Side-chain replacements in a nanobody against a bacterial pyridoxamine 5'-phosphate oxidase domain

A glutamate on a helix near the target's N-terminus marks this site, alongside neighbouring loops, a short strand and a second helix. The target is a bacterial pyridoxamine 5'-phosphate oxidase N-terminal domain-containing protein, and the binder is a nanobody.

Target sequence: MQALNQEVIEAWENREGAIVLTTISPEGIPNAIYAGCVYLHENKQIVVADNYFNKTKQNIENGSKGSILFLTKERKSYQLKGTFSYHHQGPLYEEMKRINPPQHPGHAAVALHIEEVYKGAERLN

Starting nanobody: QVQLVESGGGVVQTGDSLMLSCTVSGHTSSTGAVGWFRQTPRKQREFVAAISRTGTSTIYGNSVKGRFTVSRDNAKNMVYLRMNSLKPEDTAVYFCAVNLMGSLNIEDFLRSKYWGQGTQVTVSS

Numbering runs sequentially along each chain, without an antibody scheme. At the outset, the nanobody's CDR2 loop faces that glutamate, target Glu13, while CDR3 reaches target Arg15, Cys37 and the stretch from Lys97 to Pro101. All structures and outcomes are computed, not measured, with each effect drawn from comparing predicted interfaces. Every replacement is in the nanobody, and each mutant is built on and compared with the best design so far, called the reference.

1. The first entry is p.Arg53Phe/p.Ser57Ile/p.Gly102Pro/p.Leu104Gly, and the predicted verdict is a greatly impaired binder. In the reference, CDR2 Arg53 forms a salt bridge with target Glu13, and Ser57 hydrogen-bonds to target Asn14. The mutant has no reliable docked position. It removes both polar groups and probably alters the CDR3 backbone, but no single replacement can be blamed.

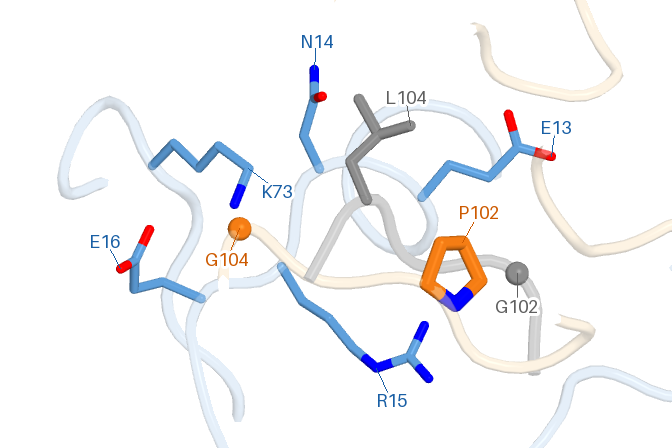
Replacements p.Gly102Pro/p.Leu104Gly, laid onto the reference pose near target Glu13, Arg15 and Lys73, with old side chains gray, new ones orange and target residues blue. These views use one predicted model apiece and draw its polar contacts as dashes; only those that persist from model to model count as bonds in the text.

2. On this prediction, p.Arg53Glu/p.Ser103Gln/p.Arg111Phe/p.Tyr114Leu would make binding much weaker. No dependable pose emerges. Glu53 would bring a negative charge close to target Glu13, and Leu114 lacks the hydroxyl with which tyrosine can bond to the backbone of target Arg98. Either might contribute, but neither is tested alone.

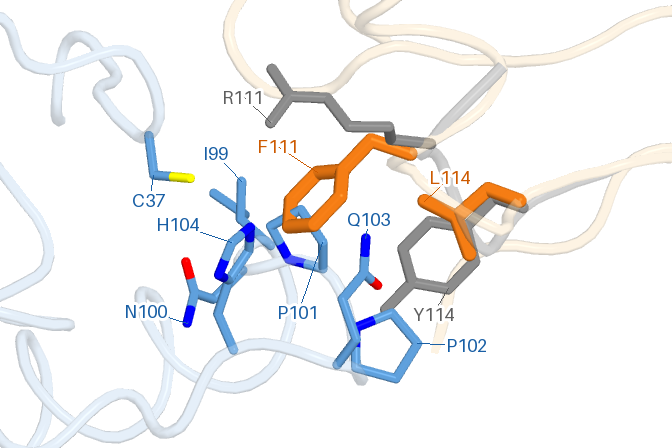
Replacements p.Arg111Phe/p.Tyr114Leu, laid onto the reference pose near target Cys37, Ile99 and Pro101.

3. Computed against the reference, p.Leu100Thr is strongly negative for binding. Leu100 in CDR3 rests against target Ile99, whereas the mutant cannot be placed with confidence. Threonine is shorter, more polar and branched next to the backbone, so it probably covers this hydrophobic surface poorly.

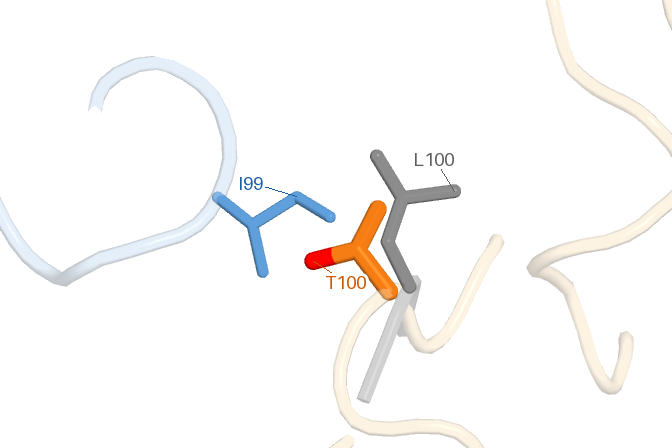
Replacement p.Leu100Thr beside target Ile99.

4. For p.Lys113Arg, the predicted verdict is an improved binder. Lys113 in CDR3 hydrogen-bonds to the backbone of target Lys97 and Arg98 and leans on Arg98. Arginine keeps the Lys97 bond, bonds to the backbone of target Asn100 and lies against Pro102. Its broad, flat guanidinium group may better suit the carbonyls at this helix end. This mutant becomes the reference.

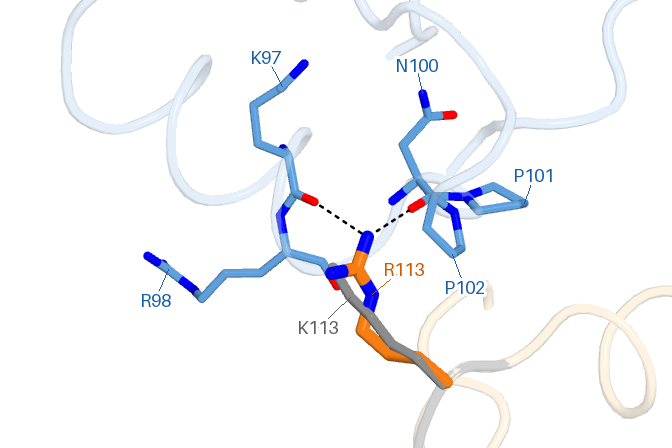
Replacement p.Lys113Arg beside target Lys97, Arg98, Asn100 and Pro102.

5. With p.Met101Phe, predicted binding is essentially no different. This CDR3 position keeps its backbone hydrogen bond to target Arg15 and its packing on Cys37 and Pro101, and the ring also reaches Ile99. Nanobody Asn105 gains a bond to target Lys73, while Arg111 trades packing on target Pro101 for a bond to the Gly36 backbone. The patch seems to accept either hydrophobic residue, and methionine stays.

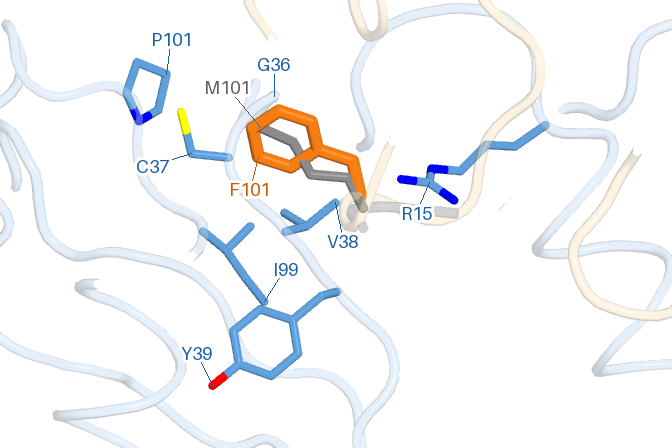
Replacement p.Met101Phe among target Arg15, Cys37, Ile99 and Pro101.

6. The computed outcome of p.Leu100Tyr is about flat for binding. Tyrosine covers target Ile99 as leucine does, and nanobody Asn105 gains a hydrogen bond to target Lys73. An aromatic ring apparently serves here without offering a clear advantage, so the reference is unchanged.

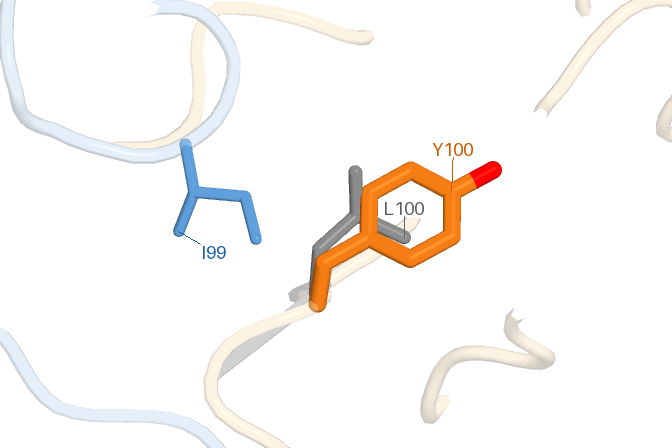
Replacement p.Leu100Tyr beside target Ile99.

7. The next entry, p.Leu100Met, is predicted to be a roughly equivalent binder and is not adopted. Methionine also lies against target Ile99. Together with leucine, tyrosine and threonine, it suggests that this position needs enough nonpolar reach more than one exact shape.

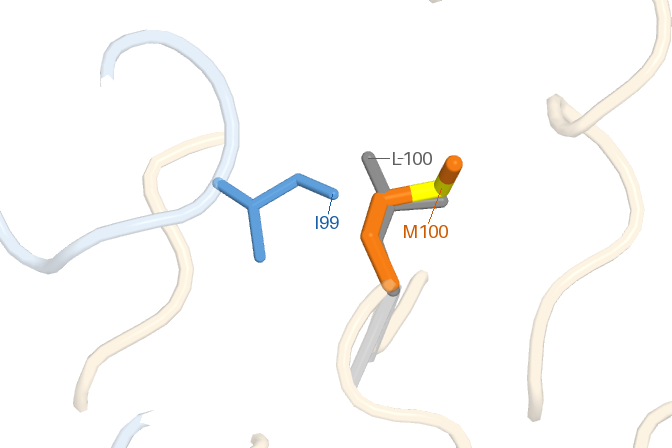
Replacement p.Leu100Met beside target Ile99.

8. On this prediction, p.Arg111Ser would leave binding about the same. Serine preserves the contact that CDR3 Arg111 makes with target Pro101, which suggests that neither the long chain nor its charge is needed. The reference keeps arginine.

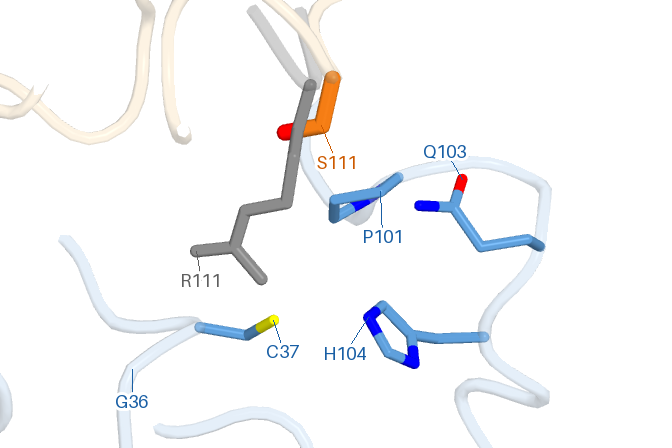
Replacement p.Arg111Ser near target Gly36, Cys37 and Pro101.

9. Computed against the reference, p.Arg113Trp is heavily unfavourable for binding. Arginine bonds to the backbone of target Lys97 and Asn100, but the tryptophan mutant finds no trustworthy pose. A rigid, uncharged indole with a lone donor is probably a poor partner for these carbonyls, which lysine and arginine can both engage.

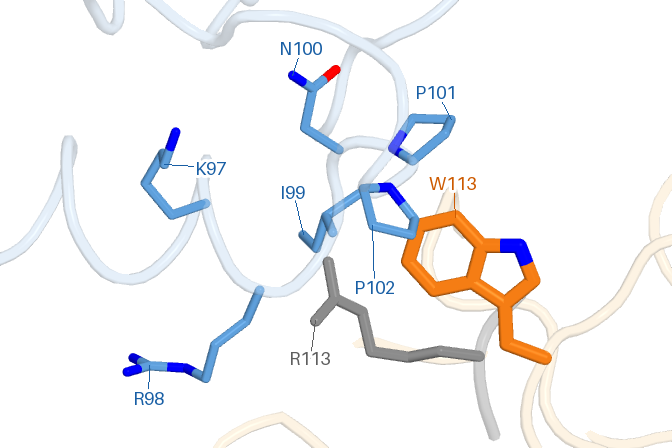
Replacement p.Arg113Trp near target Lys97, Asn100 and Pro102.

10. For p.Arg53Ala, the predicted verdict is an improved binder. The salt bridge to target Glu13 and a hydrogen bond to target Asn43 disappear, and alanine only grazes Glu13. However, nanobody Ser52 now hydrogen-bonds to Glu13, and Thr54 adds a backbone bond and packing against it. Removing the long side chain seems to let CDR2 settle around the glutamate, outweighing the lost ion pair. Ala53 joins Arg113 in the reference.

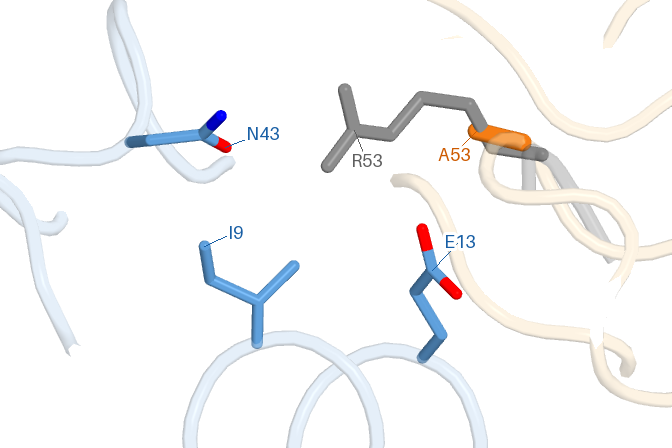
Replacement p.Arg53Ala near target Ile9, Glu13 and Asn43.

11. Tested again with Ala53 present, p.Leu100Tyr would still make little difference to predicted binding. Both side chains rest on target Ile99, so the change in CDR2 reveals no preference between them. Leucine remains.

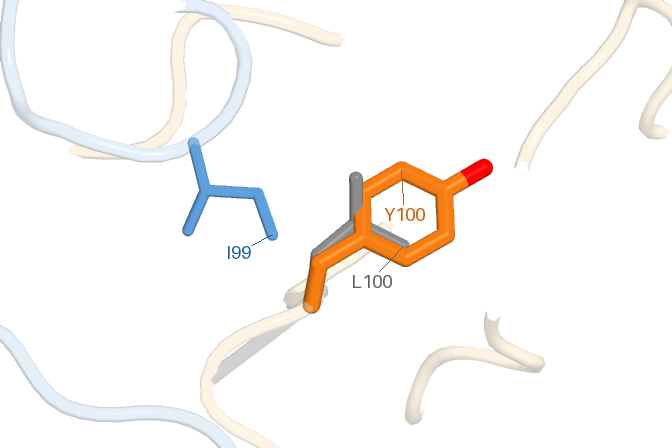
Replacement p.Leu100Tyr beside target Ile99, in the Ala53 background.

12. The computed outcome of p.Leu104Val is negative for binding, and the reference stands. Leu104 in CDR3 only brushes target Glu13. Valine brushes Glu13 and Lys73, and nanobody Asn105 even gains a bond to the backbone of target Arg15. These contacts do not explain the loss.

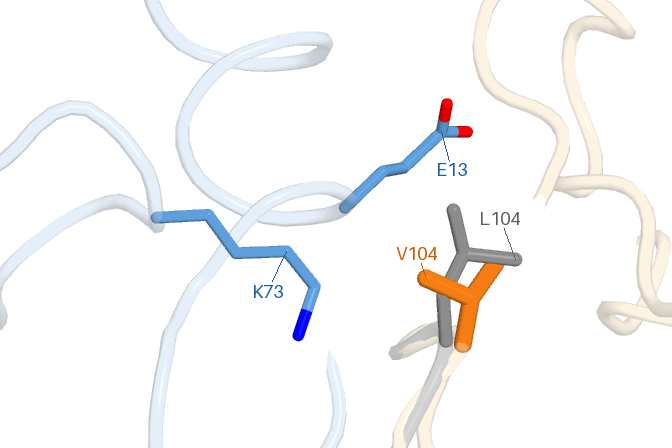
Replacement p.Leu104Val near target Glu13 and Lys73.

13. The entry p.Thr56Ser/p.Asn105Ser/p.Arg111Gly/p.Arg113Lys is predicted to be an impaired binder. Ser56 still lies against target Glu10, but Ser105 and Gly111 lose the light contacts their predecessors make around target Arg15 and Gly36, respectively. Lys113 remains well bonded to the target backbone. It does undo an earlier gain, though its share of this loss is uncertain, and the reference is retained.

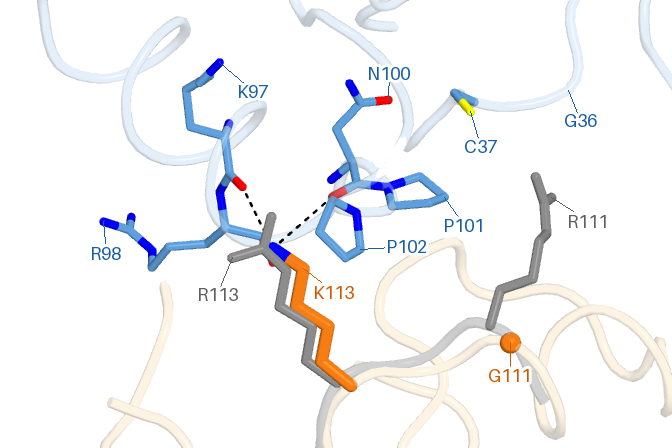
Replacements p.Arg113Lys/p.Arg111Gly near target Gly36, Lys97, Asn100 and Pro102.

14. On this prediction, p.Thr28Ser/p.Thr54Val/p.Gly102Asn/p.Ser103Arg would weaken binding greatly. No reliable complex results. Valine matches the shape of Thr54 but lacks the hydroxyl that bonds to target Glu13, while Arg103 would put a positive charge where serine meets target Arg15. Both are plausible causes, and crowding at position 102 is another.

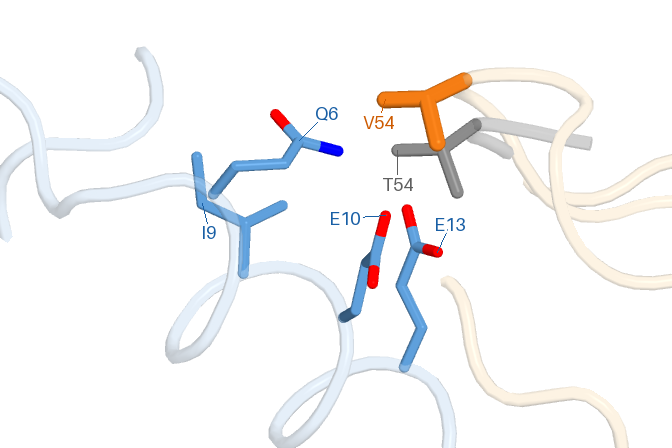
Replacement p.Thr54Val near target Ile9, Glu10 and Glu13.

15. Computed against the reference, p.Thr28Lys/p.Ala53Gly/p.Leu100Glu/p.Gly102Ser is strongly negative for binding. The nanobody docks differently: CDR1 Lys28 forms a salt bridge with target Glu16, Glu100 leaves target Ile99 for Gly17, and positions 53 and 102 make no lasting contact. A carboxylate is probably ill suited to Ile99, although the replacements cannot be separated.

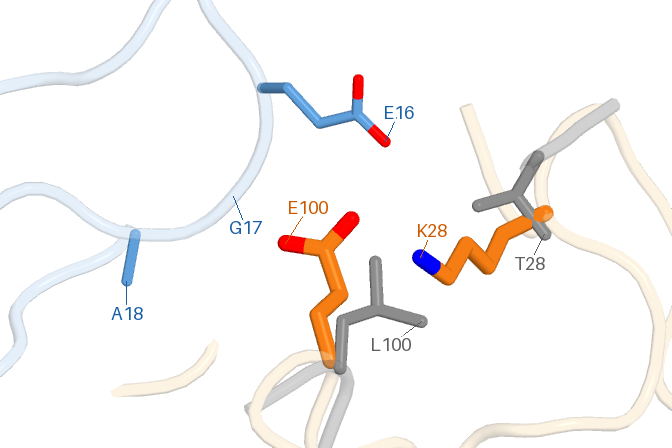
Replacements p.Leu100Glu/p.Thr28Lys near target Glu16, Gly17 and Ala18, with the reference laid onto the mutant's pose.

16. For p.Ala53Arg/p.Met101Phe/p.Ser103Asn/p.Arg113Lys, the predicted verdict is a severely impaired binder. Arg53 recovers its salt bridge to target Glu13, Phe101 extends its packing to target Tyr39 and Pro101, and Asn103 stays against target Arg15. Lys113 bonds only to the backbone of target Arg98. Reversing both earlier gains probably costs much, though an effect of Asn103 cannot be excluded.

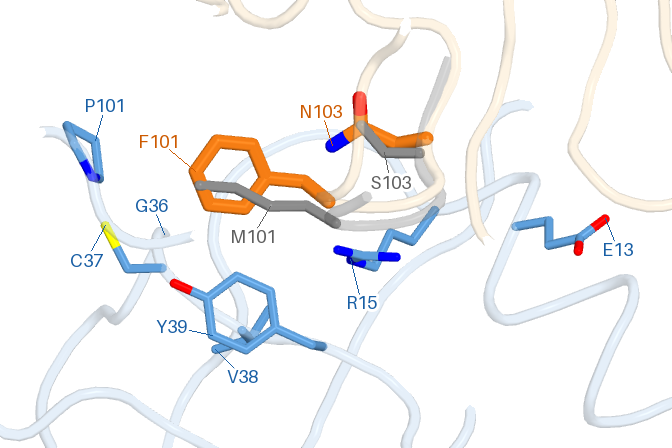
Replacements p.Met101Phe/p.Ser103Asn near target Arg15, Cys37, Tyr39 and Pro101.

17. With p.Ser29Ile/p.Ser57Arg/p.Leu100Tyr/p.Met101Phe, binding is predicted to be stronger. Ser57 scarcely meets target Asn14, whereas arginine lies along it and forms a salt bridge with target Glu74. Tyr100 stays on target Ile99, Phe101 adds packing on target Pro101, and CDR1 Ile29 has no persistent contact. Nanobody Leu104, Asn105 and Arg111 gain hydrogen bonds to the backbone of target Glu13, Arg15 and Gly36, respectively. Since each aromatic replacement is about neutral alone, Arg57 is an attractive explanation, but it is not isolated. All four replacements enter the reference.

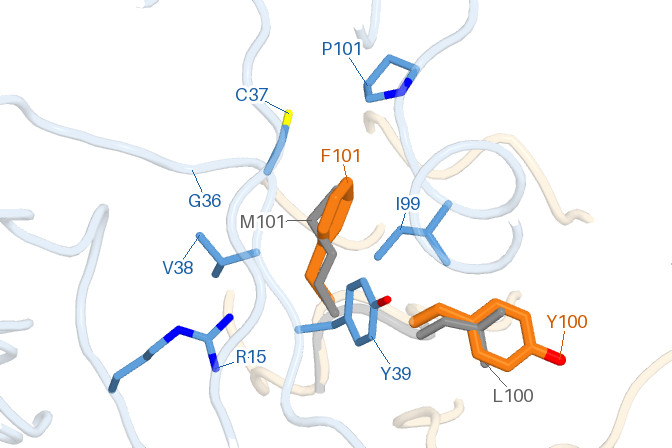
Replacements p.Met101Phe/p.Leu100Tyr near target Arg15, Cys37, Ile99 and Pro101.

18. The computed outcome of p.Leu104Phe is sharply negative for binding. The backbone of Leu104 bonds to that of target Glu13, but the mutant has no dependable pose. Because the smaller valine also fares worse, leucine's particular shape may help position this part of CDR3.

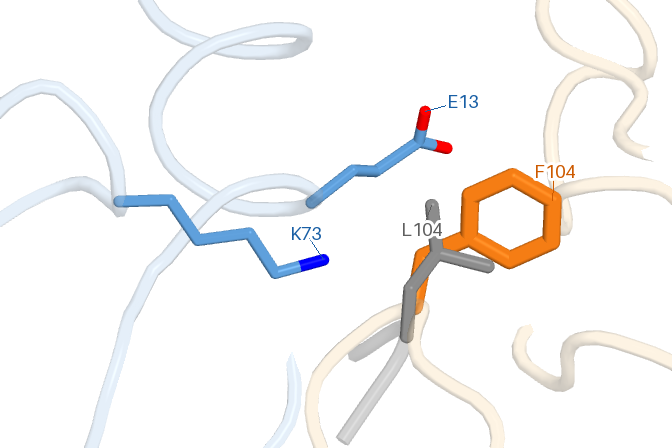
Replacement p.Leu104Phe near target Glu13 and Lys73.

The best design overall is mutant 17, which carries p.Ser29Ile/p.Arg53Ala/p.Ser57Arg/p.Leu100Tyr/p.Met101Phe/p.Lys113Arg. It is predicted to bind far better than the starting nanobody, and its interface is modelled with confidence.

Final nanobody: QVQLVESGGGVVQTGDSLMLSCTVSGHTISTGAVGWFRQTPRKQREFVAAISATGTRTIYGNSVKGRFTVSRDNAKNMVYLRMNSLKPEDTAVYFCAVNYFGSLNIEDFLRSRYWGQGTQVTVSS

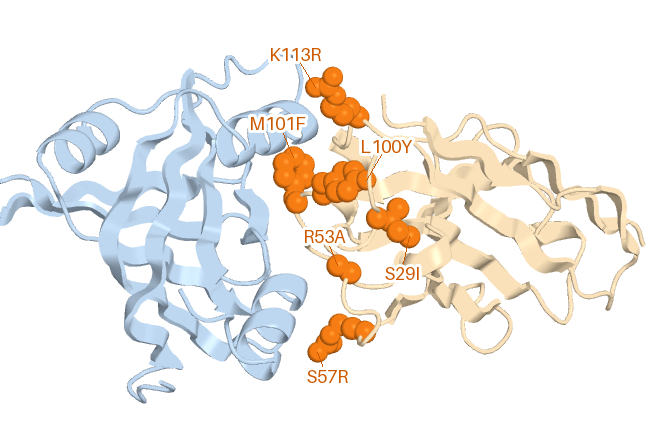
The whole final complex, with the target pale blue, the nanobody pale orange and side chains that differ from the start as orange spheres.

Around target Glu13, the predictions favor the small hydroxyl side chains of nanobody Ser52 and Thr54, with alanine at 53 in preference to a salt-bridging arginine. Over the target's Cys37, Ile99 and Pro101 patch, they favor substantial nonpolar surface: leucine, methionine or tyrosine at nanobody position 100, and methionine or phenylalanine at 101. The target backbone from Lys97 to Asn100 is best served by arginine at 113, with Tyr114 bonding alongside. Leucine is preferred at 104, and position 111 tolerates serine. Arg57, reaching target Glu74, looks useful but is supported only in combination.

The predictions disfavor threonine at 100, tryptophan at 113, and valine or phenylalanine at 104. More tentatively, they warn against an acid at 53 or 100, losing the hydroxyl at 54, and replacing Gly102, all of which appear only in poorly performing combinations.